# Mutating an antibody Fv against ribosomal protein bS18

The target is the bacterial small ribosomal subunit protein bS18.

Target sequence: MAKTGYRRFRPRVKVCYFCKEKIEEIDYKDVETLKKFLTPRGKILPRRNTGVCAKHQRQLARAIKRAREMALLPYIVY

Starting Fv, numbered sequentially along each chain: VH: EVQLVQSGAEVKKPGSSVKVSCKASGYTSTFYQMHWVRQAPGQGLEWIGEIAPLIGYIKYNQKFKDRATLTVDKSTSTAYMELSSLRSEDTAVYYCARITYSYSSPWKFVWGQGTLVTVSS VL: DIQMTQSPSSVSASVGDRVTITCKASQSIRNFLAWYQQKPGKSPKLLIYKVGNLASGVPSRFSDSGSGTDFTLTISSLQPEDFATYFCQQHHGSLWTFGGGTKVEIK

In silico complex, binder last:
């Protein structure tokens, strides 16, 4: 029975990881953390899937772009 | 394989500027970044800032923002740290350092040998 | 700015002793803490980064623990080459800050 409130991702109310961790600025060098917010193909996960707030989502996108430009993250993950 | 060789010791008068160089040998990557750290005699380490010229990224410790300038000459693989309006409390050994970050490999840390800057009368 | 408070400022110890050094951060730095060893006249040498990651060539007698704000470095059996000054360093976010250092001296 697939009732409302039980989902594949479990939490109904998602808290922004970066707010919870009190991260004011997302560091492009923290590749391990950035990777958690990418699909296997390297696309940035949408906010609905992660609960990242709008402010941090913009920072996350910029940090991932910078990490790719610095060759710290690949553009495509195989 | 990256080695960092810094310029020699300098003696400066208060109010002047110093420019410390840090040459990276054997590797000229467009992914170059450099950190600068100083250590006053008998004291701890203090971060000055980071520069990553490929992405137009420079970050300063707020303490130094108005006096420090970080630059890179890509053609010579040399990073520079300039500190202006020198005071006696700026006497320290200045280090450049590079950290190669990776999620899948151990990080690589390389430090320059240090440059003593003495600010006196 | 994230402040790092390191203690003690010095330790007198003998070869074979277990030495523990602590660092406290003024706010959570998750596990983004590194430890350095520095001998007089030398550049800092990385021991451990991102809590639990031993740098290449560092003996297994060095270990660390912690997350959030409270961290420890442990030298399980002090060796003659371990007499040095030790610093913690946070690299949470875009900034680096260092602890004040702990000098480990021969008793």
């Amino acid at each position: 029975m697939a009732k409302t409130g039980y989902r594949r991702f479990r939490p109904r109310v998602k808290v922004c990881y970066f707010c919870k961790e009190k991260i004011e600025e997302i560091d492009y060098k923290d590749v391990e953390t950035l990777k958690k917010f990418l699909t296997p193909r390297g696309k940035i996960l949408p906010r609905r899937n992660t609960g990242v707030c709008a402010k941090h989502q913009r920072q996350l996108a910029r940090a991932i772009k910078r990490a790719r430009e610095m060759a710290l993250l690949p553009y495509i993950v195989y | 394989e990256v080695q960092l060789v810094q310029s020699g010791a300098e003696v400066k008068k208060p109010g002047s500027s110093v420019k410390v160089s840090c040459k990276a040998s054997g590797y000229t990557s467009t992914f170059y970044q450099m950190h600068w750290v100083r250590q006053a005699p008998g004291q701890g380490l203090e971060w000055i800032g980071e520069i990553a010229p490929l992405i137009g990224y420079i970050k300063y410790n707020q303490k130094f923002k108005d006096r420090a300038t970080l630059t890179v000459d890509k053609s010579t693989s040399t990073a520079y740290m300039e500190l202006s309006s020198l005071r006696s409390e700026d006497t320290a050994v200045y280090y450049c350092a590079r950290i190669t970050y990776s999620y899948s490999s151990p990080w690589k840390f390389v430090w320059g040998q240090g440059t003593l800057v003495t600010v006196s009368s | 700015d994230i402040q790092m408070t390191q203690s003690p400022s010095s330790v007198s110890a003998s070869v074979g002793d277990r030495v523990t050094i602590t660092c406290k951060a003024s706010q959570s730095i998750r596990n983004f803490l590194a430890w350095y060893q520095q001998k007089p006249g030398k550049s800092p040498k990385l021991l451990i980064y991102k809590v639990g990651n031993l740098a290449s060539g560092v003996p297994s007698r060095f270990s660390d623990s912690g997350s959030g704000t409270d961290f420890t470095l442990t030298i399980s059996s002090l060796q003659p080459e371990d007499f040095a000054t030790y610093f913690c360093q946070q690299h949470h976010g875009s900034l680096w800050t260092f602890g004040g250092g702990t000098k480990v001296e021969i008793k």

All structures and outcomes here are computed from models of the interface, not measured.

## 1. Heavy Y57D

Heavy Y57D, in CDR-H2, comes out level in the prediction with the starting design, which stays the reference. The tyrosine ring lies against target Tyr28 and Arg66, whereas the short aspartate only grazes Arg66. Heavy Phe31 and Leu54 also leave target Met70, while heavy Tyr32 takes over at Met70 and Ala71, perhaps offsetting the losses.

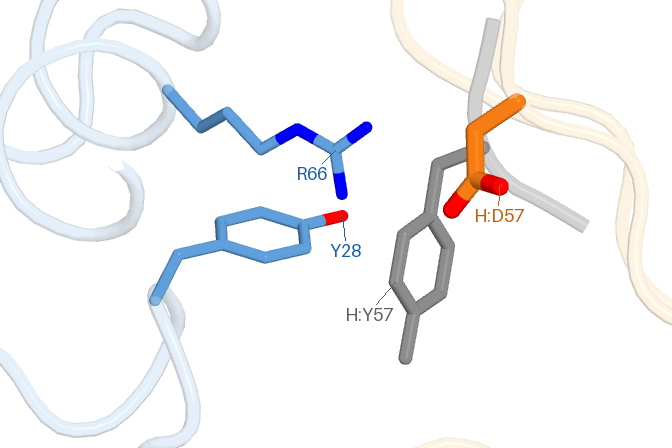
Heavy Y57D beside target Tyr28 and Arg66, with the old side chain gray, the new one orange and the target's residues blue. Throughout, dashed lines are the polar contacts of just the one model drawn; the discussion ignores those that don't recur across predictions.

## 2. Heavy H35W and E50W

Together, heavy H35W and E50W are predicted to destabilize the complex. His35, in CDR-H1, has no consistent target contact, but Glu50, in CDR-H2, hydrogen-bonds to target Tyr28 and forms a salt bridge with Lys29. The variant cannot be placed reliably on the target. Lost charge pairing and crowding by the tryptophans are both plausible causes.

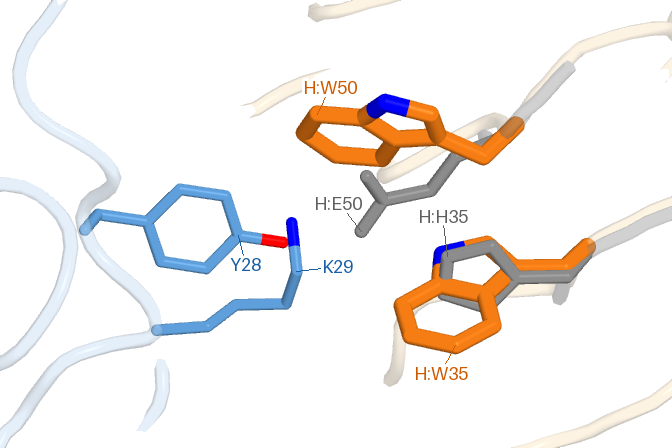
Heavy E50W and H35W, overlaid on the reference pose, with target Tyr28 and Lys29.

## 3. Heavy E50Q and light R30K

The variant with heavy E50Q and light R30K is expected to be a weaker binder. Glutamine keeps the shape of Glu50 but lacks the charge that complements target Lys29. In CDR-L1, lysine stays positive but lacks the branched tip of Arg30, which engages target Tyr17 and Asp30. The new pose is uncertain, and neither mutation can be blamed alone.

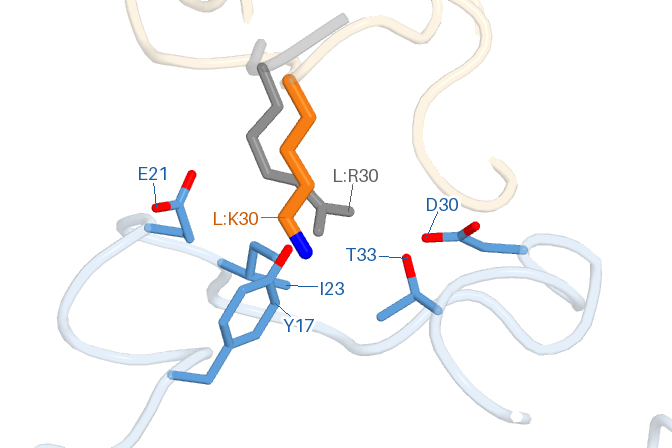
Light R30K, overlaid on the reference pose, with target Tyr17, Glu21, Ile23, Asp30 and Thr33.

## 4. Heavy Q33R and Y101H

Heavy Q33R with Y101H comes out behind in the prediction. Gln33, in CDR-H1, only brushes target Met70, while Tyr101, in CDR-H3, rests against target Lys29. A new positive charge near that lysine could be unwelcome, as could a smaller ring, but there is no dependable pose to check either idea.

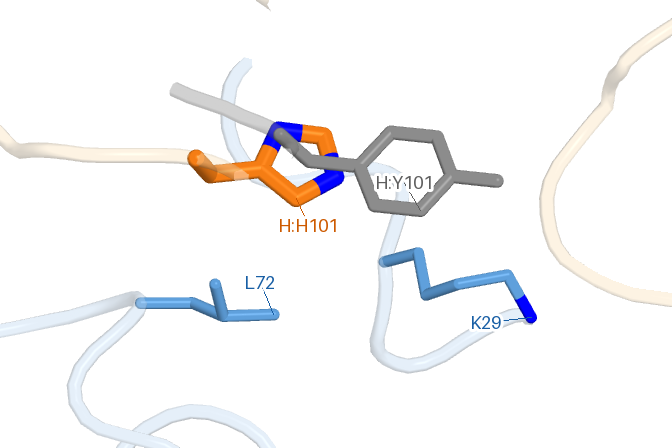
Heavy Y101H, superposed on the reference pose, with target Lys29 and Leu72.

## 5. Heavy Y57F and Y103F

By the score, heavy Y57F with Y103F is about equal to the reference, so neither is kept. Phe57 retains the contacts with target Tyr28 and Arg66, which evidently need no hydroxyl. In CDR-H3, Phe103 cannot make the tyrosine's hydrogen bond to target Lys35 and settles against Pro74 instead, trading a polar contact for a nonpolar one.

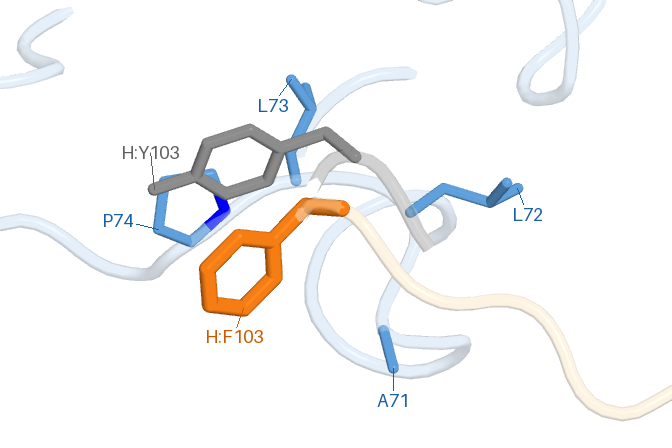
Heavy Y103F with target Ala71, Leu72, Leu73 and Pro74, the old binder overlaid on the new pose.

## 6. Light H91S

Light H91S, in CDR-L3, comes out far ahead in the prediction and becomes the reference. Histidine and serine both merely skim target Asp27, so the direct contact explains little. The differences lie elsewhere: heavy Tyr101 reaches target Met70 and heavy Trp107 meets Leu72, while light Lys50 gives up its salt bridge to target Glu32. The smaller side chain may let CDR-H3 seat better on this hydrophobic patch.

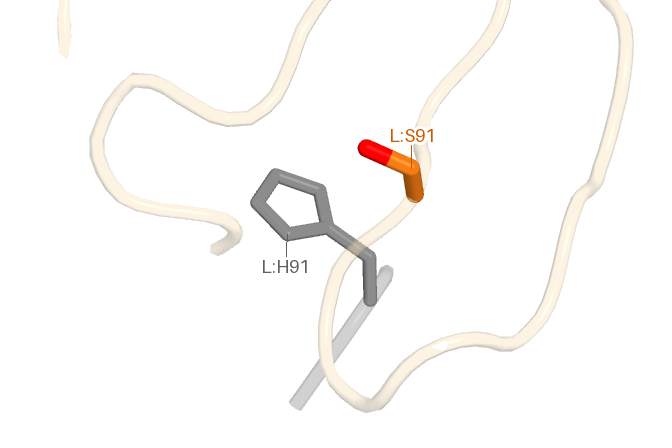
Light H91S, with no target residue near enough to be drawn.

## 7. Heavy K59R and Y101I

Combining heavy K59R and Y101I gives a variant that is inferior by the score. Arg59, in CDR-H2, keeps the salt bridge to target Glu25 but brings its charge close to target Arg66. Ile101 holds target Lys29 and Leu72 but misses Met70, and heavy Tyr103 and Trp107 lose Leu73 and Leu72, respectively. Repulsion, thinner packing or both could be responsible.

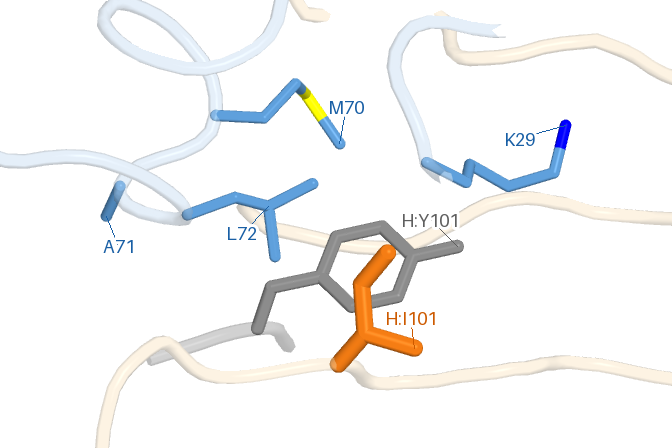
Heavy Y101I with target Lys29, Met70, Ala71 and Leu72.

## 8. Heavy Y103E

Heavy Y103E is predicted to destabilize the complex severely. In the current reference, Tyr103 lies along the target loop from Ala71 to Pro74 and makes a main-chain hydrogen bond with Ala71. Glutamate abandons this for a salt bridge to target Lys35, and heavy Tyr101 and Trp107 slip off Met70 and Leu72, respectively. Light Arg30 regains target Tyr17, but these polar gains seem a poor substitute for a ring covering nonpolar surface.

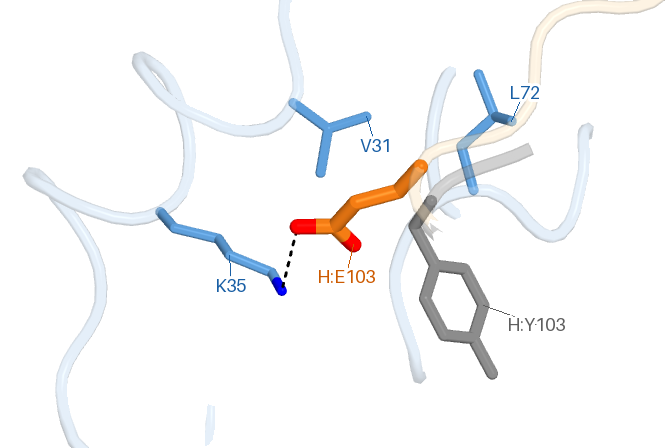
Heavy Y103E with target Val31, Lys35 and Leu72, the old binder overlaid on the new pose.

## 9. Light G93A

With light G93A, predicted binding is essentially unchanged, and the reference stands. Glycine and alanine at this CDR-L3 position both make only glancing contact with target Asp27. There appears to be room for a methyl group but little for it to do.

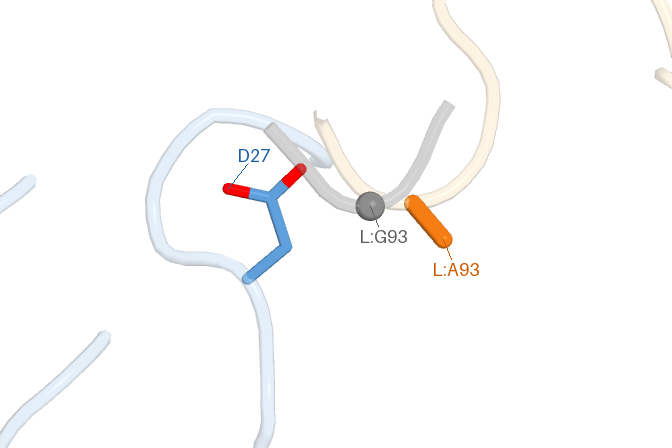
Light G93A beside target Asp27.

## 10. Heavy I58E

The heavy I58E variant is expected to be a much weaker binder. Neither residue at this CDR-H2 position consistently touches the target, so the contacts do not explain the result. Isoleucine may support the loop that presents heavy Ile55, Tyr57 and Lys59, and a charge could disturb it.

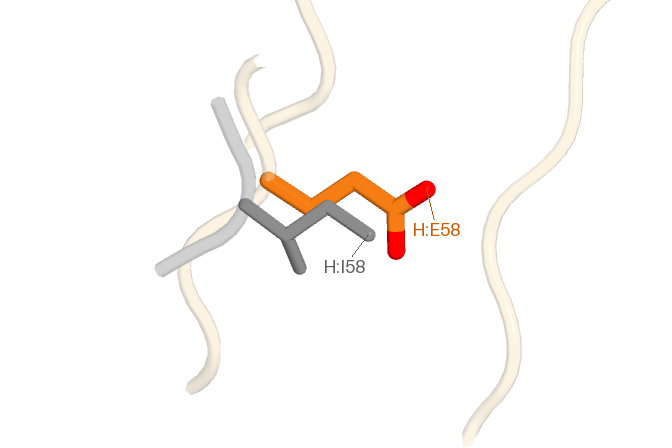
Heavy I58E, with no target residue close enough to show.

## 11. Heavy I55N

Heavy I55N falls far behind in the prediction. Ile55, in CDR-H2, nestles among target Tyr28 and the helix residues Arg66, Glu69 and Met70, whose ring and aliphatic portions suit a branched hydrocarbon. Asparagine is similar in size but polar, and the variant has no well-defined pose. The likely cost is the loss of a hydrophobic anchor.

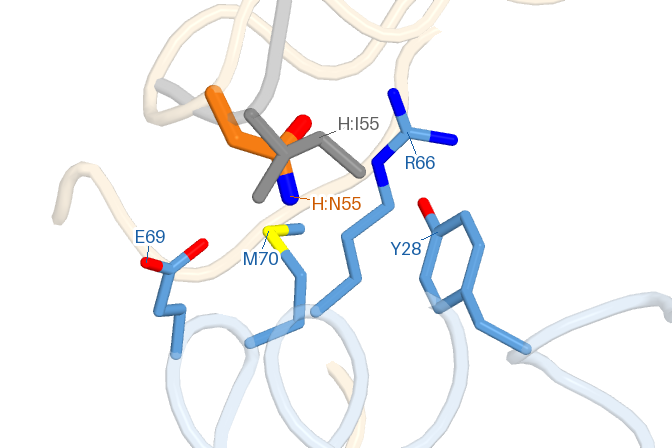
Heavy I55N with target Tyr28, Arg66, Glu69 and Met70.

## 12. Light S94D

By the score, light S94D is markedly inferior. Ser94, in CDR-L3, hydrogen-bonds to target Asp27 in the reference, while the variant's placement is too uncertain to assign contacts. Aspartate replaces a hydrogen-bond donor with a negative charge, which target Asp27 and nearby Glu25 would probably repel.

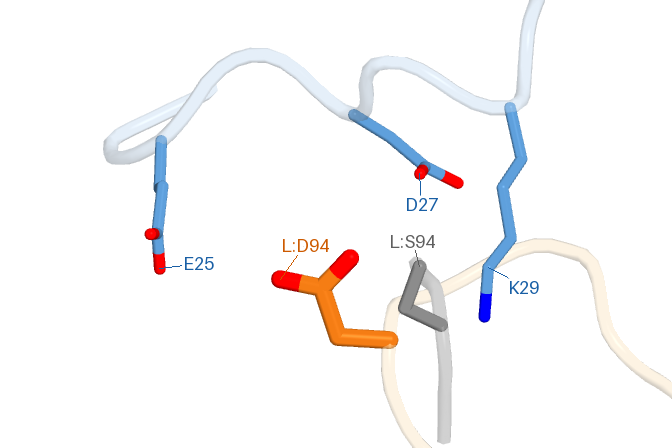
Light S94D, overlaid on the reference pose, with target Glu25, Asp27 and Lys29.

## 13. Heavy S102V

Heavy S102V is predicted to destabilize the complex. Serine makes faint contact with target Ala71, and valine has no lasting partner. Heavy Tyr101 loses target Met70 and heavy Trp107 loses Leu72, while light Arg30 and Lys50 recover target Tyr17 and Glu32. A branched side chain here may shift CDR-H3 into a less suitable shape.

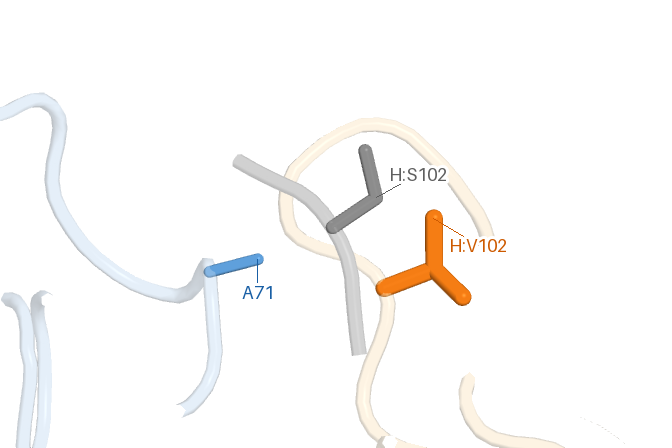
Heavy S102V beside target Ala71.

## 14. Light F32L

Light F32L, in CDR-L1, roughly ties with the reference in the prediction and is not kept. Phenylalanine leans on target Asp30, which leucine hardly reaches. The contacts of heavy Tyr101 with target Met70 and heavy Trp107 with Leu72 disappear, as does the main-chain bond from heavy Tyr103 to Ala71. In return, heavy Lys59, heavy Tyr103 and light Gln27 settle against target Glu25, Lys35 and Lys22, respectively. Those CDR-H3 contacts can apparently be compensated for, so their loss alone does not decide an outcome.

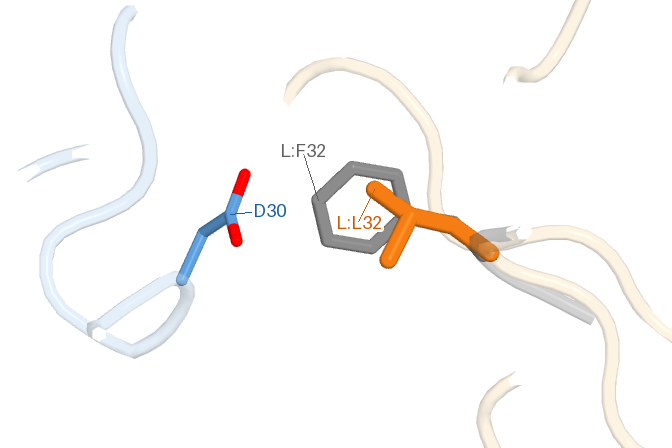
Light F32L with target Asp30, the old binder superposed on the new pose.

## 15. Heavy F31N and G56D

The variant with heavy F31N and G56D is expected to be a stronger binder and becomes the reference. In CDR-H1, Phe31 no longer has a stable target contact, whereas Asn31 sits against target Met70. In CDR-H2, Gly56 has no regular partner, and Asp56 just reaches target Arg66. Their opposite charges may help, although no salt bridge appears. The gain cannot be assigned to either mutation separately.

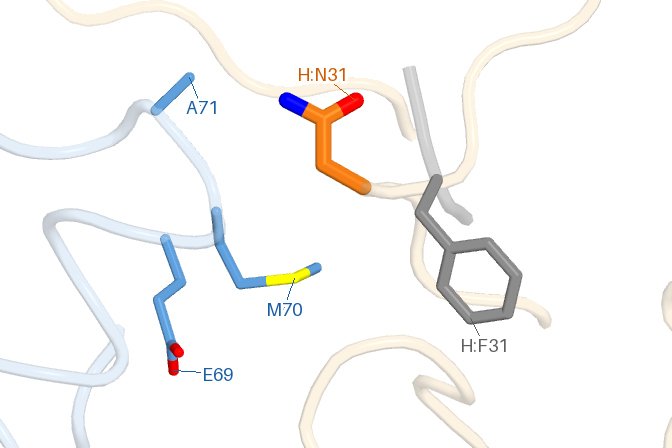
Heavy F31N with target Glu69, Met70 and Ala71.

## What bS18 wants from a binder

The best design carries light H91S with heavy F31N and G56D. It comes out far ahead of the start in the prediction, with a moderately confident interface.

Final sequence: VH: EVQLVQSGAEVKKPGSSVKVSCKASGYTSTNYQMHWVRQAPGQGLEWIGEIAPLIDYIKYNQKFKDRATLTVDKSTSTAYMELSSLRSEDTAVYYCARITYSYSSPWKFVWGQGTLVTVSS VL: DIQMTQSPSSVSASVGDRVTITCKASQSIRNFLAWYQQKPGKSPKLLIYKVGNLASGVPSRFSDSGSGTDFTLTISSLQPEDFATYFCQQSHGSLWTFGGGTKVEIK

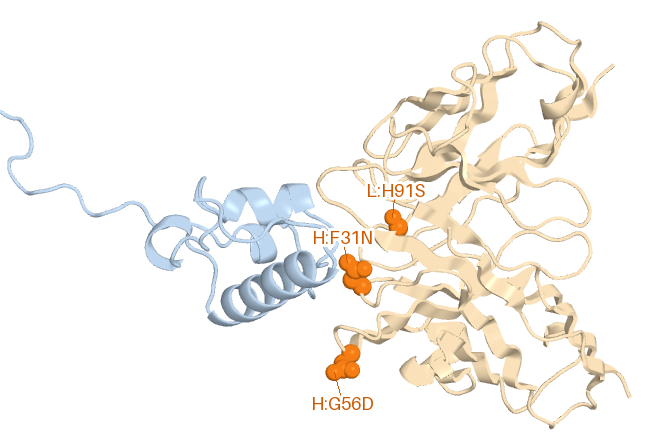
The final complex, with the target pale blue, the binder pale orange and the side chains that differ from the start as orange spheres.

The predictions favor hydrophobic cover over target Tyr28 and the stretch from Met70 to Pro74. Heavy Ile55 appears central, supported by Ala52 and Leu54, while heavy Tyr101, Tyr103 and Trp107 supply aromatic surface. The hydroxyl at heavy 103 looks dispensable, at least in the starting design.

Around this patch, the favored model pairs opposite charges: heavy Glu50 with target Lys29, heavy Lys59 with Glu25, and light Arg30 with Asp30. These binder positions change only in double mutants, so their individual worth is uncertain. The predictions also prefer small polar serines at light 91, light 94 and heavy 102, and heavy Asn31 and Asp56 as a pair. Heavy 57, light 32 and light 93 tolerate the substitutions tried.

They disfavor a polar residue at heavy 55, acids at heavy 58, heavy 103 or light 94, and tryptophans together at heavy 35 and 50. Positions with little direct contact deserve care too, since light 91 and heavy 58 produce some of the largest predicted effects.